# Substitutions in a nanobody designed against a PepSY domain-containing protein

The target was a PepSY domain-containing protein from a Nitrososphaerota archaeon.

Target sequence: MGYEHSRKEGSSHKQTPGLIDMLRARETTRKFLQQLHSTVIFKDAVLKKNVWEVTMDVGLIEEQLLHVKVDAYTGRILECA

Starting nanobody, numbered sequentially along the chain: QVQLVESGGGLVQAGGSLRLSCAASGSTISDYWMGWYRQAPGKQREVVATSVSDTITLYADSVKGRFTISRDNDKNTVDLQMNNLKPEDTADYYCRAIADTTSLPDEDYWGQGTQVTVSS

All structures and binding outcomes described here were computed, not measured.

## Trial 1: asparagine in place of Leu58, glycine in place of Leu104, serine in place of Pro105

The binder's Leu58, in CDR2, rested against Phe32, Gln35 and Leu36 on a target helix, while Leu104 and Pro105 in CDR3 made no lasting contact. The substitutions were predicted to weaken binding, and the starting design remained the incumbent. The variant could not be placed reliably. Asparagine probably suited the largely nonpolar patch poorly, although a loosened CDR3 may also have contributed.

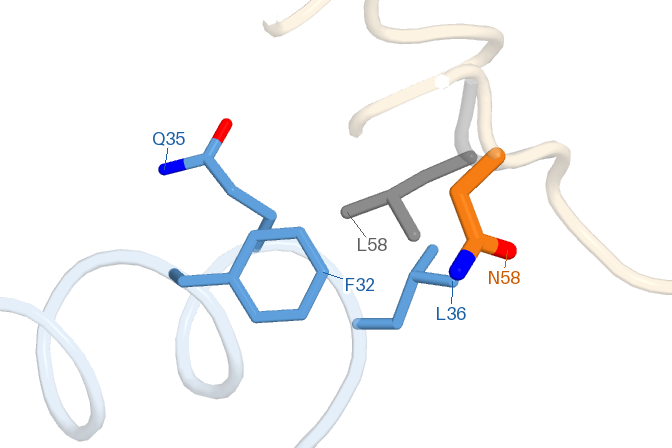
Asparagine in place of Leu58, overlaid on the earlier pose near target Phe32, Gln35 and Leu36, with the old side chain gray, the new one orange and target residues blue. Only one of the repeated predictions is pictured each time, with dashes for its possible hydrogen bonds; some don't hold up in repeat predictions, and the text doesn't count them.

## Trial 2: glutamine in place of Trp33, asparagine in place of Thr50

Trp33 in CDR1 lay against target Lys31 and Phe32, and Thr50 in CDR2 hydrogen-bonded to target Gln35. Computed binding went down, and neither substitution was kept. No dependable binding geometry emerged. Glutamine lacks tryptophan's broad nonpolar face, and asparagine may not have reproduced the threonine's bond.

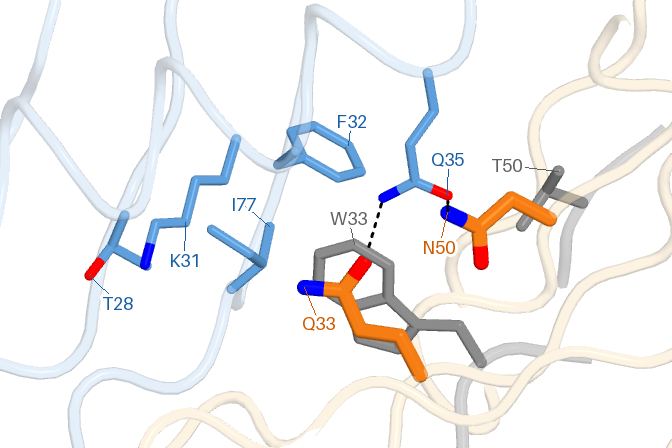
Glutamine in place of Trp33 and asparagine in place of Thr50, near target Lys31, Phe32 and Gln35.

## Trial 3: glutamate in place of Ser103

Ser103 in CDR3 had no persistent target partner. Predicted binding was essentially unchanged, so serine stayed. The glutamate only grazed target Arg24, suggesting that an opposite charge nearby added little without a settled salt bridge.

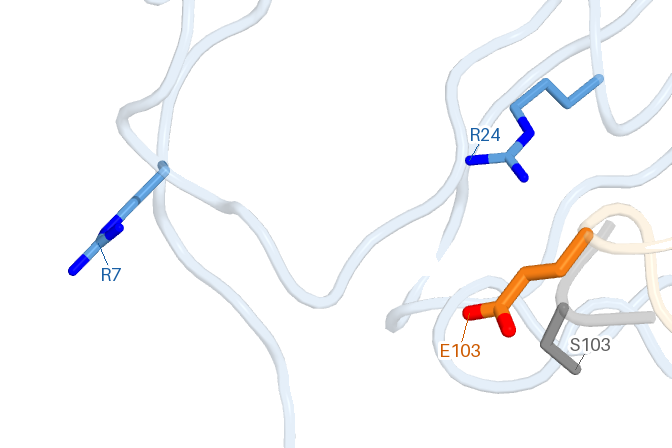
Glutamate in place of Ser103, with target Arg7 and Arg24.

## Trial 4: glutamate in place of Val52, methionine in place of Tyr59

In CDR2, Val52 sat against target Phe32 and Ile77, and Tyr59 brushed target Leu36. The variant was expected to be a weaker binder and was discarded. Its position on the target was uncertain. Glutamate was the likelier cause, since burying a charge between hydrophobic side chains is costly.

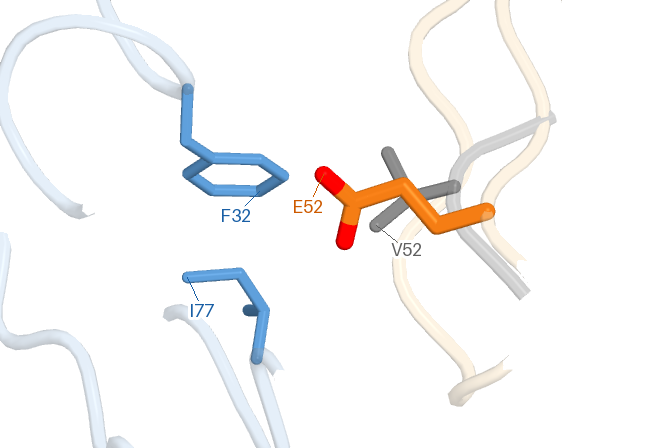
Glutamate in place of Val52, overlaid on the earlier pose beside target Phe32 and Ile77.

## Trial 5: valine in place of Thr102, serine in place of Leu104

Thr102 in CDR3 leaned on target Arg24 and hydrogen-bonded to it, whereas Leu104 had no regular partner. The pair was predicted to strengthen binding, and this variant became the incumbent. Val102 made only glancing contacts, including target Ile20, Arg24 and Thr28, and Ser104 stayed clear of the target. These contacts did not explain the gain, although the threonine's hydrogen bond appeared dispensable.

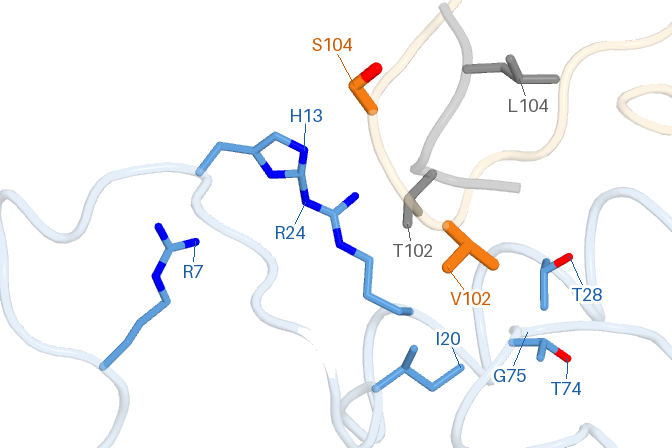
Valine in place of Thr102 and serine in place of Leu104, with target residues including Ile20, Arg24 and Thr28.

## Trial 6: glutamate in place of Ser53, valine in place of Ile56, glycine in place of Ser103

Ile56 in CDR2 covered target Phe32, Ile77, Leu78 and Glu79. Ser53 lightly touched target Arg76 and Ile77, and Ser103 skimmed target His13 and Gln15. Predicted binding was greatly reduced, and the incumbent stood. The variant had no well-defined placement. The shorter valine may have underfilled a hydrophobic site, but the substitutions were not separated.

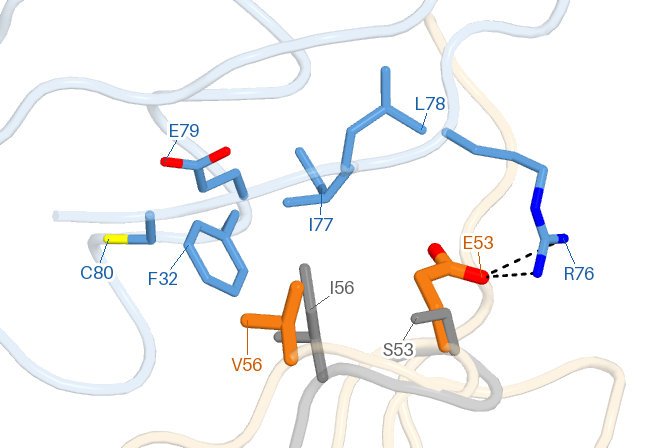
Valine in place of Ile56 and glutamate in place of Ser53, near target Phe32 and Arg76 through Cys80.

## Trial 7: alanine in place of Val52, phenylalanine in place of Tyr59, asparagine in place of Ser103

Val52 contacted target Phe32 and Ile77, while Tyr59 and Ser103 reached the target only marginally. Computed binding went up, and all three substitutions were carried forward.

Ala52 kept valine's partners, Phe59 still brushed target Leu36, and Asn103 had no stable contact. The binder shifted, bringing Trp33 onto target Thr28 and Ile77 and framework Val47 onto target Leu36. Its Leu58 left target Gln35, and its Thr101 no longer rested on target Lys31. The smaller, still nonpolar alanine may have permitted this reseating, though it was not tested alone.

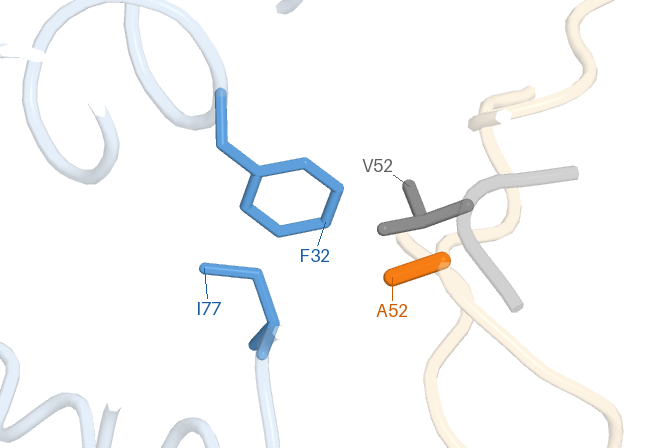
Alanine in place of Val52, with target Phe32 and Ile77.

## Trial 8: isoleucine in place of Trp33, valine in place of Leu58

Trp33 now spanned target Thr28, Lys31, Phe32 and Ile77, and Leu58 lay on target Phe32 and Leu36. The variant was expected to be a much weaker binder and was dropped. It could not be positioned with confidence. Both replacements were hydrophobic but smaller, suggesting that reach and shape mattered as well as polarity.

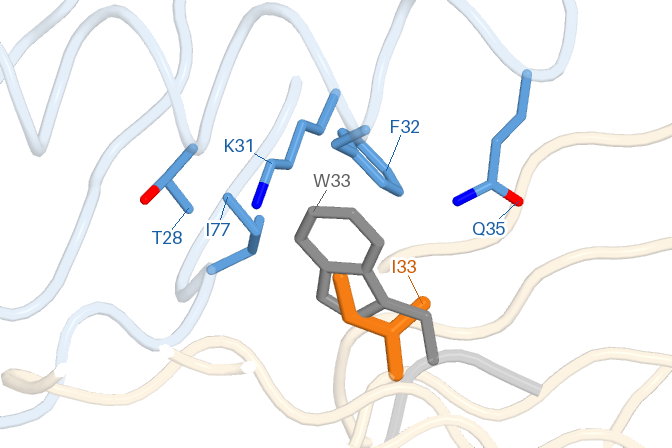
Isoleucine in place of Trp33, near target Thr28, Lys31, Phe32 and Ile77.

## Trial 9: leucine in place of Trp33, tyrosine in place of Thr50

Beside the contacts made by Trp33, Thr50 nestled against target Phe32 and Gln35 and hydrogen-bonded to the latter. These substitutions were predicted to diminish binding sharply and were not retained. No trustworthy complex resulted. Leucine may have been a poor stand-in for a flat ring, and tyrosine was probably too bulky for the threonine's space.

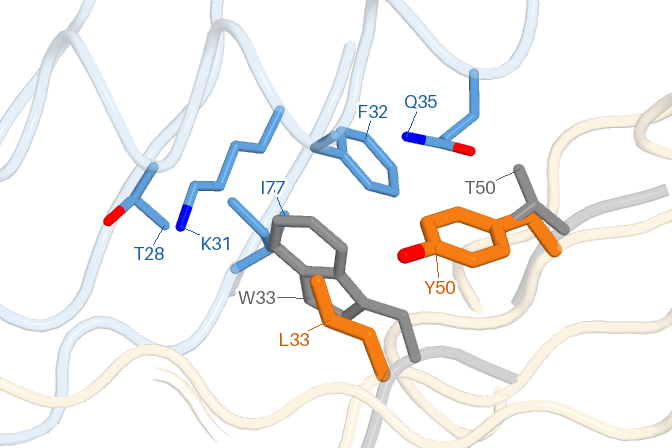
Leucine in place of Trp33 and tyrosine in place of Thr50, near target Lys31, Phe32, Gln35 and Ile77.

## Trial 10: valine in place of Trp33, asparagine in place of Ile98

Trp33 bridged the target's helix and its loop residue Ile77, while Ile98 in CDR3 pressed on target Gln35. Computed binding fell steeply, leaving the incumbent in place. The binding mode was unresolved. Both substitutions removed nonpolar surface facing the helix, and either could have been responsible.

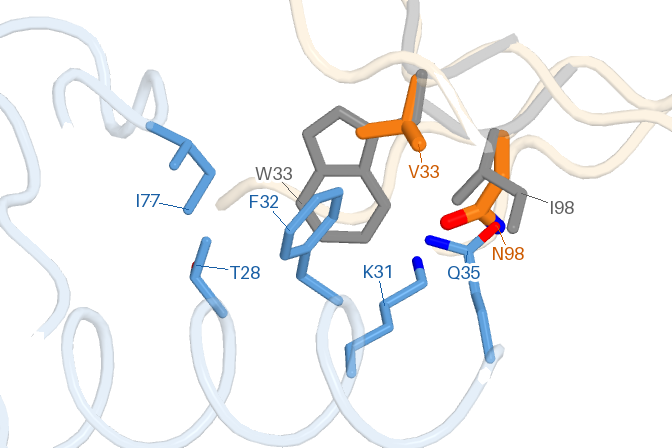
Valine in place of Trp33 and asparagine in place of Ile98, overlaid on the earlier pose near target Lys31, Phe32 and Gln35.

## Trial 11: arginine in place of Ser30, glutamate in place of Ala52, arginine in place of Pro105

Ser30 in CDR1 formed a backbone hydrogen bond with target Arg76, Ala52 met target Phe32 and Ile77, and Pro105 grazed target Arg24. Predicted binding was much reduced, and the set was rejected. No reliable arrangement was found. Glutamate again brought charge to a hydrophobic site, and the new arginines may have been repelled by the target's own.

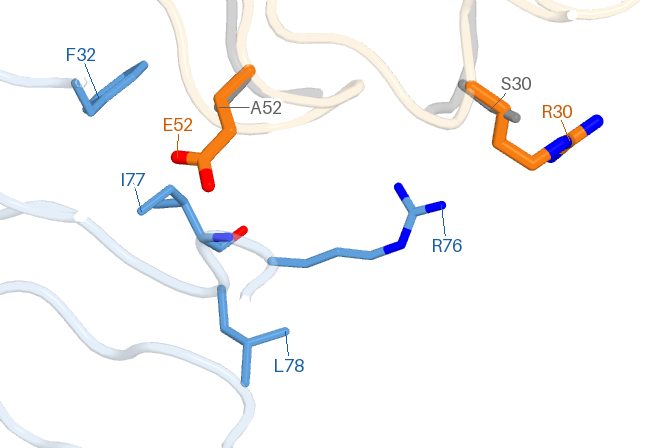
Glutamate in place of Ala52 and arginine in place of Ser30, overlaid on the earlier pose near target Phe32, Arg76 and Ile77.

## Trial 12: proline in place of Asp100

Asp100 in CDR3 formed a salt bridge with target Arg76. The substitution was predicted to boost binding and entered the incumbent.

Pro100 only brushed target Thr28 and Lys31, but its neighbors engaged the helix. The binder's Arg96 gained a hydrogen bond to target Gln35, its Ala99 a backbone bond to target Lys31, and its Val102 contact with target Glu27. Thr50 lost its bond to target Gln35. Giving up the salt bridge seemingly let CDR3 settle more favorably, perhaps helped by proline's restricted backbone.

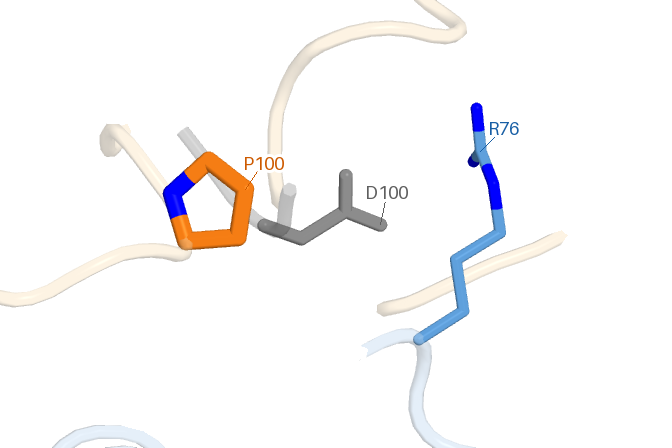
Proline in place of Asp100, with target Arg76.

## Trial 13: glutamine in place of Asn103

By this stage Asn103 lay against target Arg24 and hydrogen-bonded to it. Computed binding stayed about level, and asparagine was retained. The longer glutamine made only faint contact with Arg24, so the bond at this peripheral position probably contributed little.

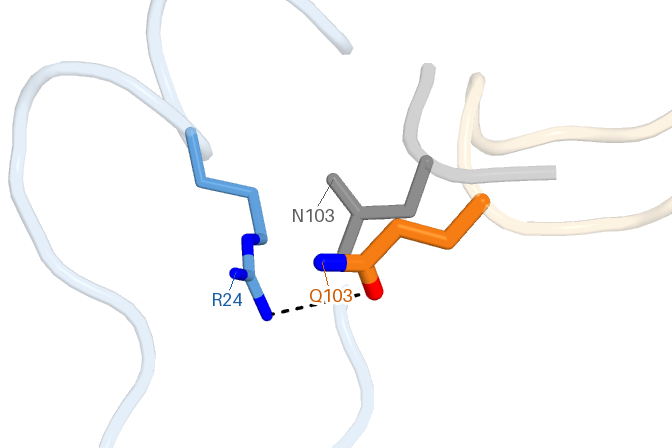
Glutamine in place of Asn103, with target Arg24.

## Trial 14: glutamine in place of Ile56, tryptophan in place of Leu58

Ile56 rested on target Phe32, Leu78 and Glu79, and Leu58 on target Phe32, Leu33 and Leu36. The pair was predicted to weaken binding severely and was set aside. The variant lacked a credible docked position. Glutamine made a hydrophobic contact polar, while tryptophan may have overfilled a site that suited leucine.

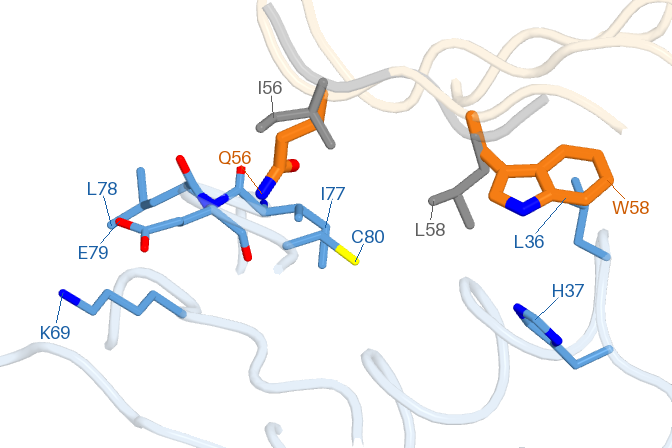
Tryptophan in place of Leu58 and glutamine in place of Ile56, overlaid on the earlier pose near target Leu36, Ile77, Leu78 and Glu79.

## Trial 15: phenylalanine in place of Trp33, leucine in place of Ile98

Trp33 contacted target Thr28, Lys31, Phe32 and Ile77, and Ile98 contacted target Gln35. The variant was expected to be a stronger binder and became the incumbent.

Phe33 kept the tryptophan's partners except Thr28, and Leu98 reached target Lys31 as well as Gln35. The binder's Pro100 gained a backbone hydrogen bond to target Thr28. At target Gln35, the binder's Val47 made contact and its Thr50 regained a hydrogen bond, while its Arg96 lost one. A compact aromatic ring beside a differently branched aliphatic chain may have fitted the helix more closely, but their contributions could not be separated.

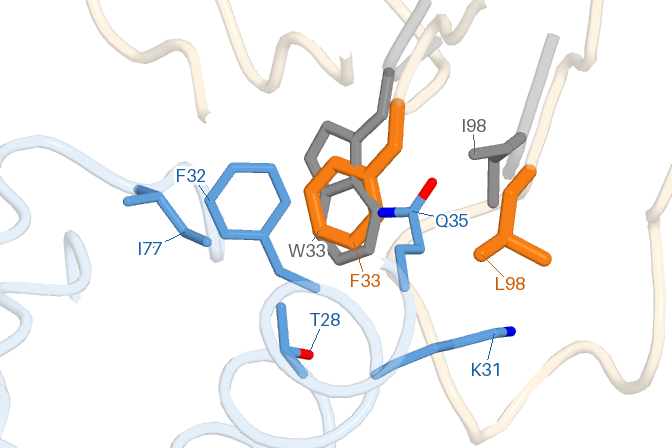
Phenylalanine in place of Trp33 and leucine in place of Ile98, with target Thr28, Lys31, Phe32, Gln35 and Ile77.

## Trial 16: arginine in place of Thr50, serine in place of Ala52, threonine in place of Arg96

Thr50 touched target Phe32 and bonded to target Gln35, Ala52 abutted target Phe32 and Ile77, and Arg96 in CDR3 skimmed Gln35. Computed binding dropped markedly, and none of the three was kept. The variant's placement was unreliable. Arginine probably crowded the threonine's site, and serine put a hydroxyl into nonpolar surroundings.

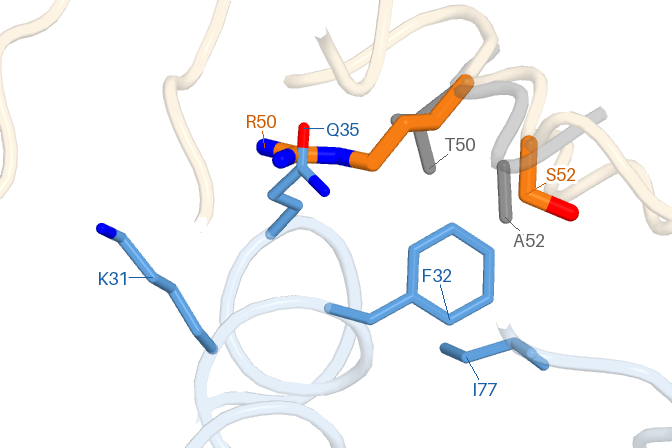
Arginine in place of Thr50 and serine in place of Ala52, overlaid on the earlier pose near target Phe32, Gln35 and Ile77.

## Trial 17: tyrosine in place of Phe33, valine in place of Leu98

Phe33 lay against target Lys31, Phe32 and Ile77, and Leu98 against target Lys31 and Gln35. The substitutions were predicted to diminish binding greatly, so the incumbent held.

Tyr33 preserved the ring's contacts and added hydrogen bonds to target Thr28, including its backbone. However, Val98 no longer reached target Gln35, and the binder's Thr50 lost both its bond to that residue and its contact with target Phe32. The new bonds apparently did not offset these losses or the cost of taking a hydroxyl out of water.

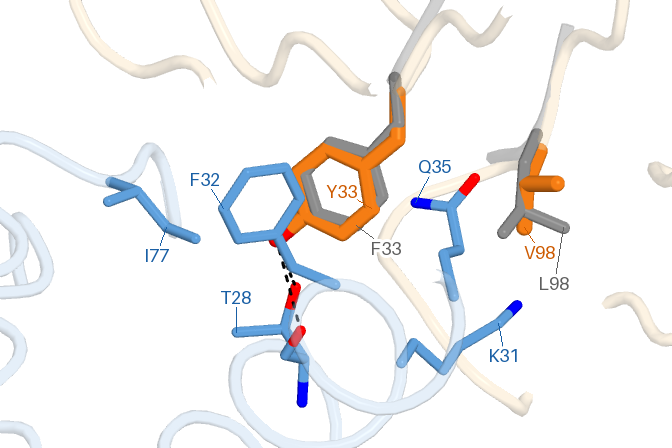
Tyrosine in place of Phe33 and valine in place of Leu98, with target Thr28, Lys31, Phe32 and Gln35.

## Trial 18: aspartate in place of Leu98, glycine in place of Pro100

Leu98 covered target Lys31 and Gln35, and Pro100 formed a backbone hydrogen bond with target Thr28. The variant was expected to be a far weaker binder and was not adopted.

Asp98 formed a salt bridge with target Lys31 and a hydrogen bond with target Gln35, and Gly100 kept the backbone bond. The binder's framework Tyr37, however, lost its bond to Gln35. The new polar contacts may not have repaid the partial burial of a charge, and glycine may have made CDR3 too flexible.

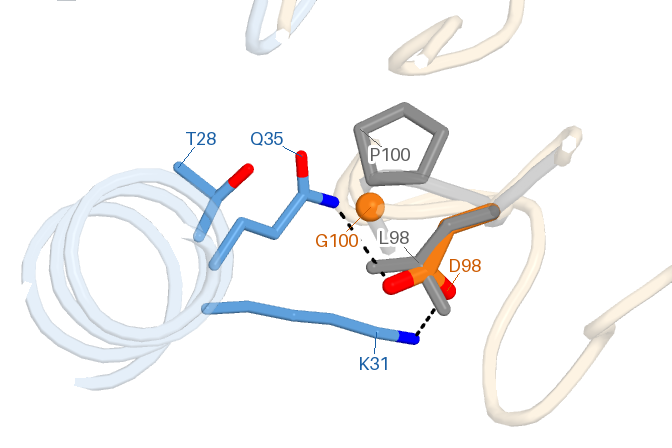
Aspartate in place of Leu98 and glycine in place of Pro100, with target Thr28, Lys31 and Gln35.

## Trial 19: glutamate in place of Phe59, tyrosine in place of Pro100

Phe59 lightly touched target Leu36, and Pro100 made its backbone bond to target Thr28. Predicted binding was about the same, and the incumbent was retained.

Glu59 remained marginal. Tyr100 lay against target Thr28, Arg76 and Ile77 and hydrogen-bonded to the Ile77 backbone, while the binder's Leu58 gained contact with target Leu33. Tyrosine's extra contacts may have balanced the loss of proline's rigidity, although an offsetting effect of glutamate could not be excluded.

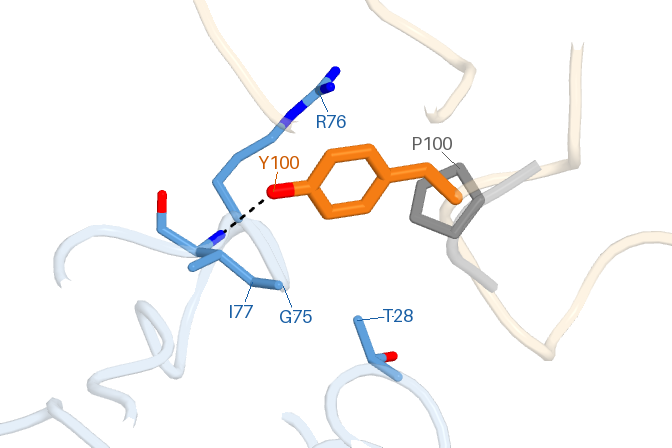
Tyrosine in place of Pro100, with target Thr28, Gly75, Arg76 and Ile77.

## The final design

The best design was the variant from trial 15. It was expected to be a much stronger binder than the starting nanobody, and its interface was modelled with confidence. Its new residues were Phe33, Ala52, Phe59, Leu98, Pro100, Val102, Asn103 and Ser104.

Final sequence: QVQLVESGGGLVQAGGSLRLSCAASGSTISDYFMGWYRQAPGKQREVVATSASDTITLFADSVKGRFTISRDNDKNTVDLQMNNLKPEDTADYYCRALAPTVNSPDEDYWGQGTQVTVSS

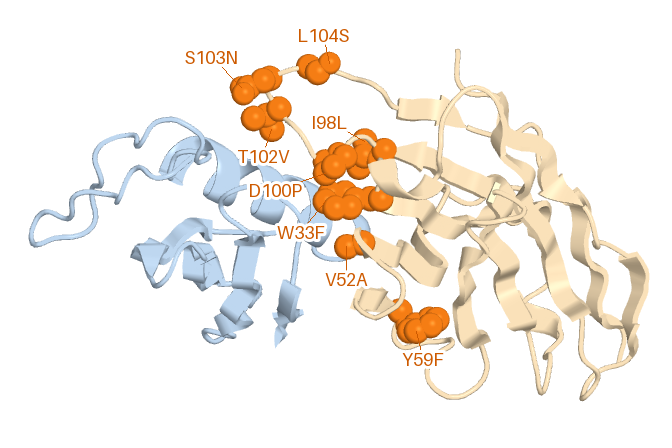
The final complex, with the target pale blue, the binder pale orange and side chains that differ from the start shown as orange spheres.

## What the predictions favored

The interface centered on the target's helical Lys31, Phe32, Gln35 and Leu36, together with Ile77 in the neighboring loop. Against this surface the predictions favored closely fitted nonpolar binder residues: an aromatic ring without a hydroxyl at 33, alanine at 52, isoleucine at 56 and leucine at 58 and 98. The binder's Tyr37 and compact Thr50 supplied hydrogen bonds to target Gln35. Backbone bonds tied CDR3 to target Thr28 and Lys31, and Ser30 in CDR1 to target Arg76. Proline was favored over aspartate at binder position 100, where tyrosine also appeared tolerated. Positions 59 and 103 accepted varied side chains.

The predictions disfavored variants with nonaromatic residues at binder position 33, larger ones at 50, polar or charged ones at 52 and 98, or departures from Ile56 and Leu58. These substitutions came in combinations, so their individual costs remained uncertain. Overall, added salt bridges and hydrogen bonds did not by themselves improve predicted binding, and the favored designs preserved both the nonpolar fit around target Phe32 and hydrogen bonding to target Gln35.